The target is a Cupin 2 conserved barrel domain-containing protein from Pseudomonadota.

Target sequence: MTTFKNIVLYTDVDGYAKFREADIALPGGSPKAMLSELIPSGGFQVRHSPPGVSSEFHCTTTAQWLVVLSGEMEIGLRDGSTRVFKAGDHFFSNDLVPEGKEFDSTVHGHSSRVLGDAPLTTLFVRTA

Starting binder sequence: SEEERRLQRLKPQALEAARDFFPEAEERERAFRQVVNIPKVYKKLLKRKTAEEVAEDIIEFFLH

All structures and binding outcomes described here are computed predictions, not measurements.

## Step 1: Positions 37 and 55

What happens when the binder takes N to H at position 37 together with A to L at position 55?

The pair is predicted to be harmless but no help, so the starting design stays. In helix 2, N37 hydrogen-bonds to target E102 and rests against target F103, while H37 lies against both without the hydrogen bond. Position 55, in helix 4, has no lasting target contact either way. Binder F61 adds contacts with target E56 and F103, to no net benefit.

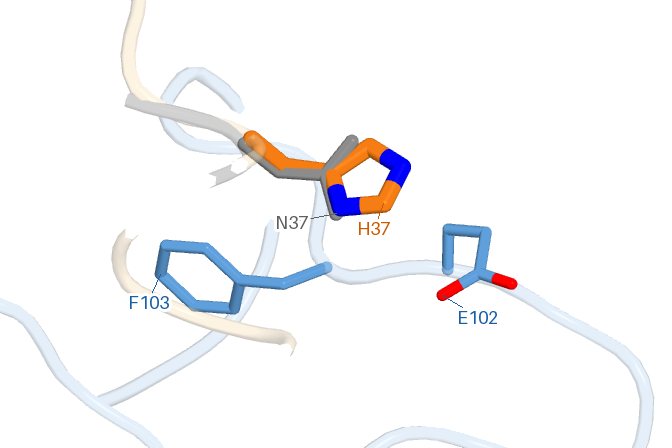
N to H at position 37, with the old side chain in gray, the new one in orange, and target E102 and F103 in blue. Here and below, any dashes link polar atoms that lie close in one sampled model; only those that persist from model to model count as bonds in the text.

## Step 2: Position 23

How does the binder fare with P to D at position 23?

The result is a predicted loss. P23, in the loop between the first two helices, sits against target R126, whereas aspartate hardly reaches it despite the opposite charge. Proline's packing, or the shape it imposes on the loop, probably matters more here than charge.

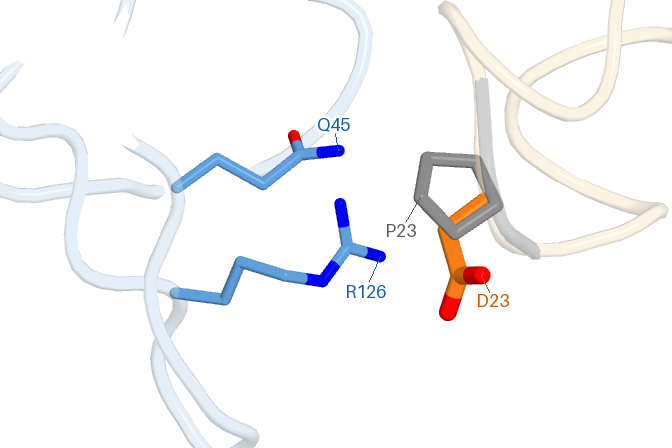
P to D at position 23, with target Q45 and R126.

## Step 3: Position 27

What does E to K at position 27 do?

It brings a large predicted loss. E27, in helix 2, forms a salt bridge with target R126, hydrogen-bonds to target T61 and lies against both T61 and T62. With lysine, the binder has no reliably predicted placement. A likely cause is that reversing the charge turns attraction to R126 into repulsion.

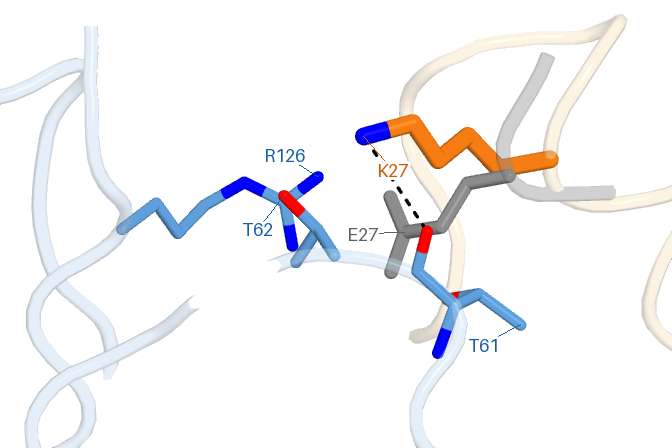
E to K at position 27, with target T61, T62 and R126.

## Step 4: Position 64

Does H to R at position 64, the binder's last residue, make a difference?

Predicted binding is about unchanged, and histidine stays. Both residues make a backbone-to-backbone hydrogen bond with target S54. Arginine gives up histidine's other contacts with target S54 and S55 for packing and a salt bridge with target E56, whose backbone also bonds to that of binder F61. The exchanges appear to cancel out.

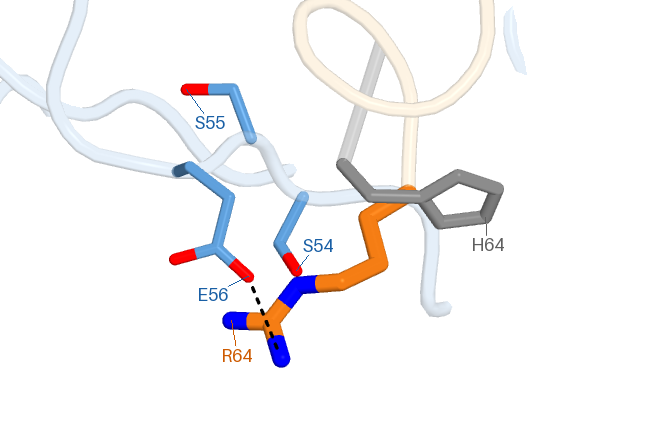
H to R at position 64, with target S54, S55 and E56.

## Step 5: Position 23

What follows from P to Y at position 23?

This replacement is predicted to be very harmful. Where proline rests on target R126, tyrosine cannot be assigned contacts, because the binding arrangement becomes uncertain. Since both a small acid and a large aromatic fall short, the loop may depend on proline's compact, constrained ring.

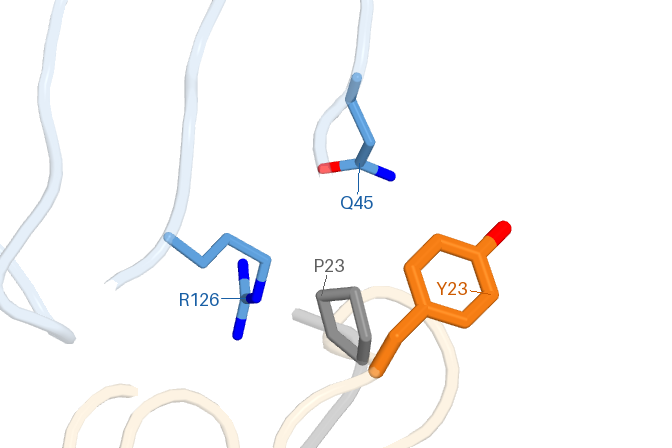
P to Y at position 23, with the variant laid onto the earlier design's pose beside target Q45 and R126.

## Step 6: Position 34

How does Q to F at position 34 turn out?

The predicted loss is large. From helix 2, Q34 hydrogen-bonds to the backbone of target C59 and nestles against target C59, V97 and F103. The variant yields no dependable model of the complex. Phenylalanine's side chain is bulkier and cannot make that hydrogen bond, and either difference could be responsible.

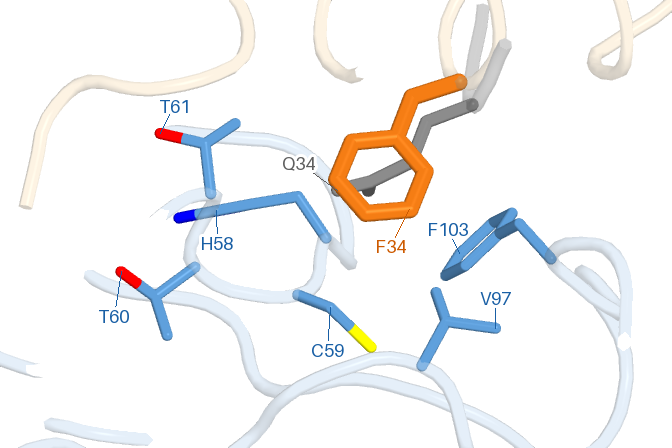
Q to F at position 34, with target H58, C59, T60, T61, V97 and F103.

## Step 7: Positions 8 and 37

What comes of combining Q to E at position 8 with N to R at position 37?

Together they give a predicted gain, and both enter the best design so far. Position 8, in helix 1, has no persistent target contact before or after. R37 gives up asparagine's hydrogen bond to target E102, but lies along target E102 and F103 and hydrogen-bonds to the F103 backbone. These contacts suggest a role for arginine, though this step cannot separate the two replacements.

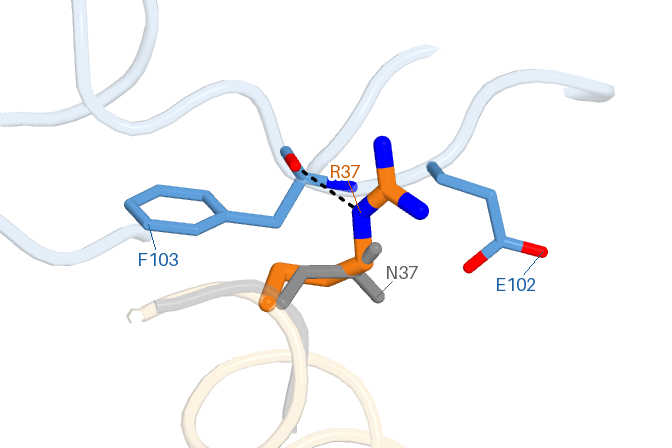
N to R at position 37, with target E102 and F103.

## Step 8: Position 38

What is the effect of I to H at position 38?

It is predicted to be helpful and is carried forward. In the loop after helix 2, I38 touches target F103 and S105. Histidine keeps both and also reaches target E56, whose acidic side chain may prefer a polar ring to a hydrocarbon.

Nearby, binder K40 gains packing and a salt bridge with E56, and binder R33 settles against target E102, while binder Q34 loses touch with target V97. Some of the benefit may come from these adjustments.

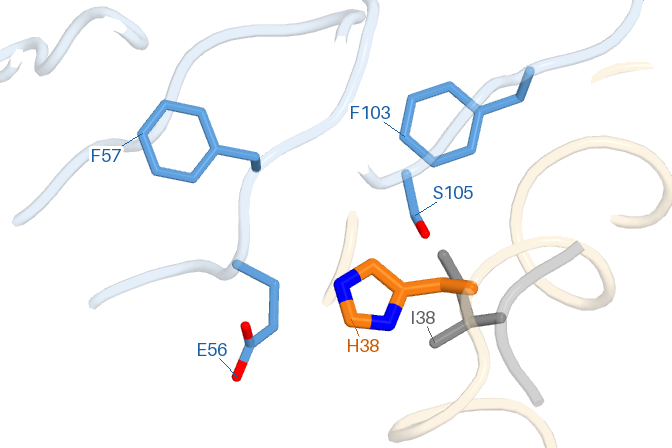
I to H at position 38, with target E56, F57, F103 and S105.

## Step 9: Position 34

With E8, R37 and H38 now in the binder, what does Q to F at position 34 do?

Again it is predicted to be very harmful. The ring meets target T61, V97 and F103, but glutamine's hydrogen bond and packing with target C59 are gone. Binder E27, R33 and H38 also lose their packing against target T62, E102 and E56, respectively. The ring seems to remove a polar anchor and disturb its neighbours, so Q34 stays.

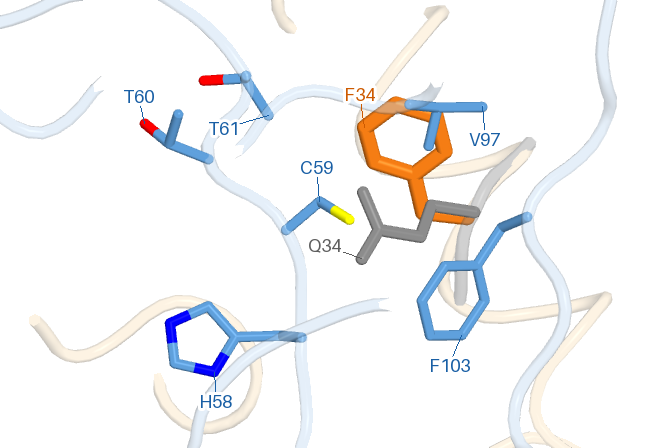
Q to F at position 34, with target H58, C59, T60, T61, V97 and F103.

## Step 10: Position 64

How does the design respond to H to F at position 64?

There is a predicted gain, and F64 joins the best design so far. The binder's tail is modelled differently by now than in step 4: H64 sits among target M73, S112, L120 and F124, with its backbone hydrogen-bonded to target H110. Phenylalanine retains all of this and adds target V114. This largely hydrophobic pocket probably suits a nonpolar ring better than histidine's polar one. The backbone of binder L63 also switches its hydrogen bond from target S112 to target R47.

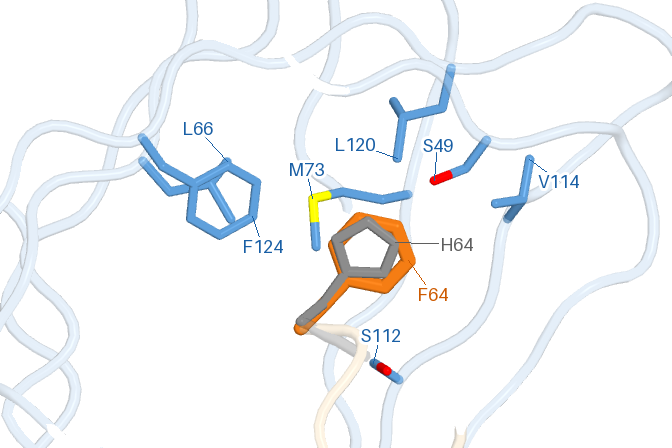
H to F at position 64, with target S49, L66, M73, S112, V114, L120 and F124.

## Step 11: Position 37

What if R to N at position 37 restores the starting residue?

The reversal is predicted to be harmful. Asparagine recovers its hydrogen bond to target E102 and still touches target F103, but lacks arginine's packing along E102 and its bond to the F103 backbone. Because binder E8 remains, this step isolates a contribution from R37, which is kept.

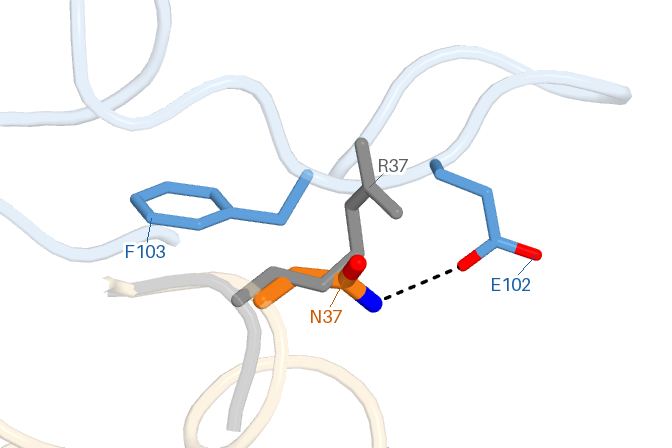
R to N at position 37, with target E102 and F103.

## Step 12: Position 64

Does F to Y at position 64 change the outcome?

It is predicted to be harmless, with no clear gain, so F64 stays. Tyrosine keeps the contacts with target M73, L120, F124 and H110. It trades target S112 and V114 for R47, S49, L66 and T122, and hydrogen-bonds to S49. The pocket appears to accept either ring, and the new bond may only repay the cost of taking a hydroxyl out of water.

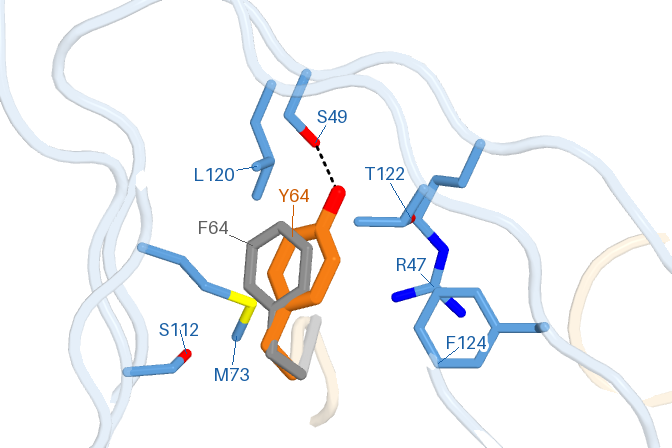
F to Y at position 64, with target R47, S49, M73, S112, L120, T122 and F124.

## Step 13: Position 40

Where does K to H at position 40 lead?

It leads to a predicted loss. K40, in helix 3, lies against target E56 and forms a salt bridge with it, while histidine only grazes that residue. Being shorter and mostly uncharged at neutral pH, histidine is probably a poorer partner for the carboxylate from this position.

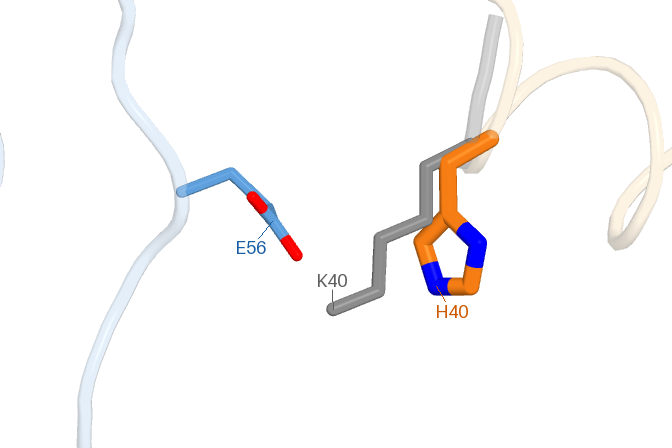
K to H at position 40, with target E56.

## Step 14: Position 37

What results from R to G at position 37?

Glycine is predicted to be harmful. Arginine's packing against target E102 and F103 and its bond to the F103 backbone give way to faint contact with target F103 and S105. Binder H38 also loses target E56, and binder F61 loses target F57. The missing side chain is the simplest explanation, though glycine may also loosen helix 2.

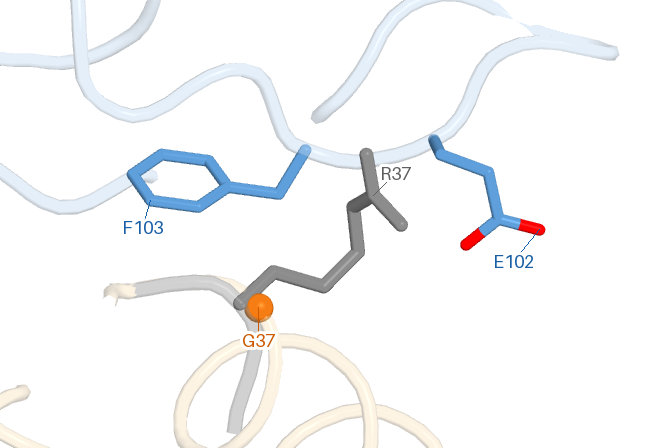
R to G at position 37, with target E102 and F103.

## Step 15: Position 20

How does D to E at position 20 affect the design?

The replacement is predicted to be neutral, and D20 is retained. Either residue hydrogen-bonds from helix 1 to target Q45 through the binder's backbone. That bond does not use the side chain, which may explain why a longer acid makes little difference.

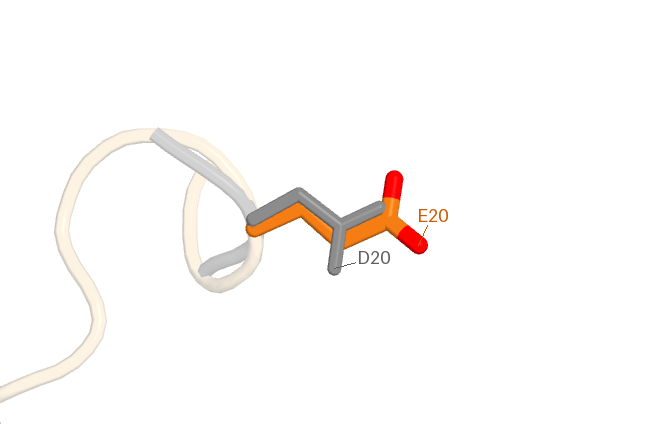
D to E at position 20, with no target residue near enough to be drawn.

## Step 16: Position 64

What happens with F to Q at position 64?

A predicted loss follows. Glutamine still touches target M73, S112 and F124, but loses V114 and L120, and its backbone hydrogen bond moves from target H110 to S112. A flexible, polar side chain presumably fills the hydrophobic pocket less well than phenylalanine or tyrosine.

Binder L63 gains backbone hydrogen bonding to target S55, but binder H38 comes away from target E56 and F103, and binder K40 loses its packing against E56.

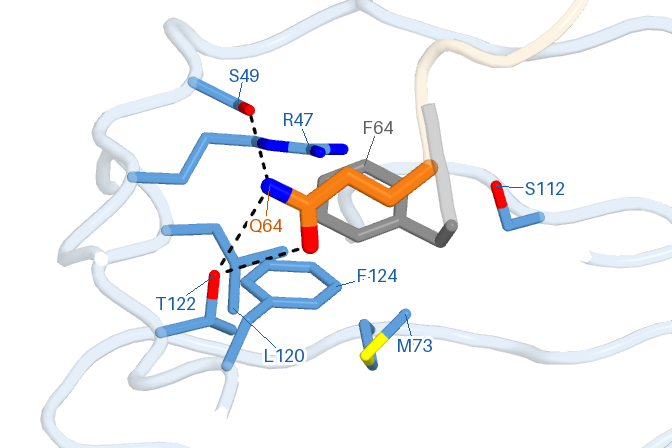
F to Q at position 64, with target R47, S49, M73, S112, L120, T122 and F124.

## Step 17: Position 21

How does F to N at position 21 fare?

It is predicted to be harmful. F21, in helix 1, rests against target R47, whereas asparagine leaves R47 and merely brushes target R126. An aromatic ring offers arginine a broad surface that a small amide probably cannot match. Binder F61 also loses target F57, and new contacts from binder L63 to target S54 and S55 do not appear to compensate.

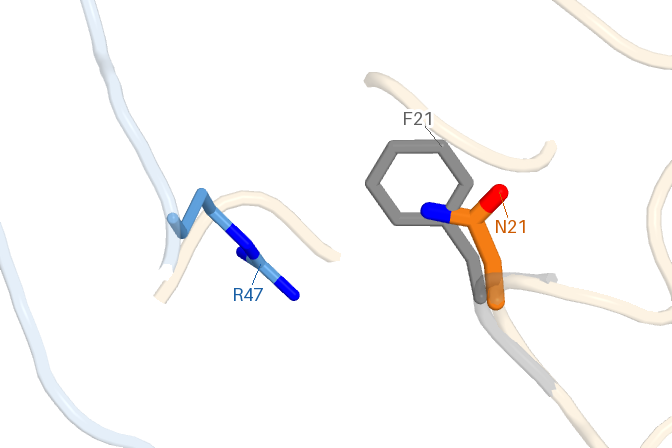
F to N at position 21, with target R47.

## The final design

The best design overall carries Q to E at position 8, N to R at position 37, I to H at position 38 and H to F at position 64. Together they give a large predicted gain over the start, with a confidently modelled interface.

Final binder sequence: SEEERRLERLKPQALEAARDFFPEAEERERAFRQVVRHPKVYKKLLKRKTAEEVAEDIIEFFLF

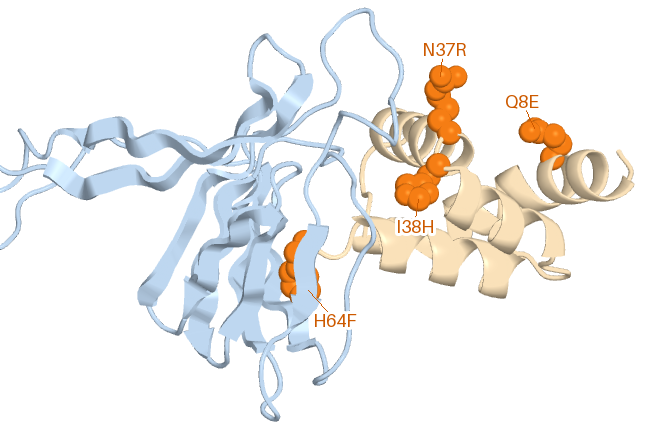
The whole final complex, with the target in pale blue, the binder in pale orange and the side chains that differ from the start as orange spheres.

## What this target wants from a binder

The predictions favor phenylalanine or tyrosine at binder position 64, in the pocket lined by target M73, L120 and F124. Around target E56, E102 and F103, they favor arginine's long reach at 37, histidine's polar ring at 38 and lysine's positive charge at 40. E8 accompanies these residues, but its own contribution is unknown.

They also favor keeping an aromatic ring at 21 against target R47, proline at 23 and an acid at 27 beside target R126, and glutamine at 34 to hydrogen-bond with the backbone of target C59. Binder F22, R30, F61, F62 and L63 contact the target too, though no step tests them.

The largest predicted losses come from lysine at 27 and bulky aromatic rings at 23 or 34. The predictions also argue against aspartate at 23, glutamine at 64, and the shorter side chains tried at 21, 37 and 40.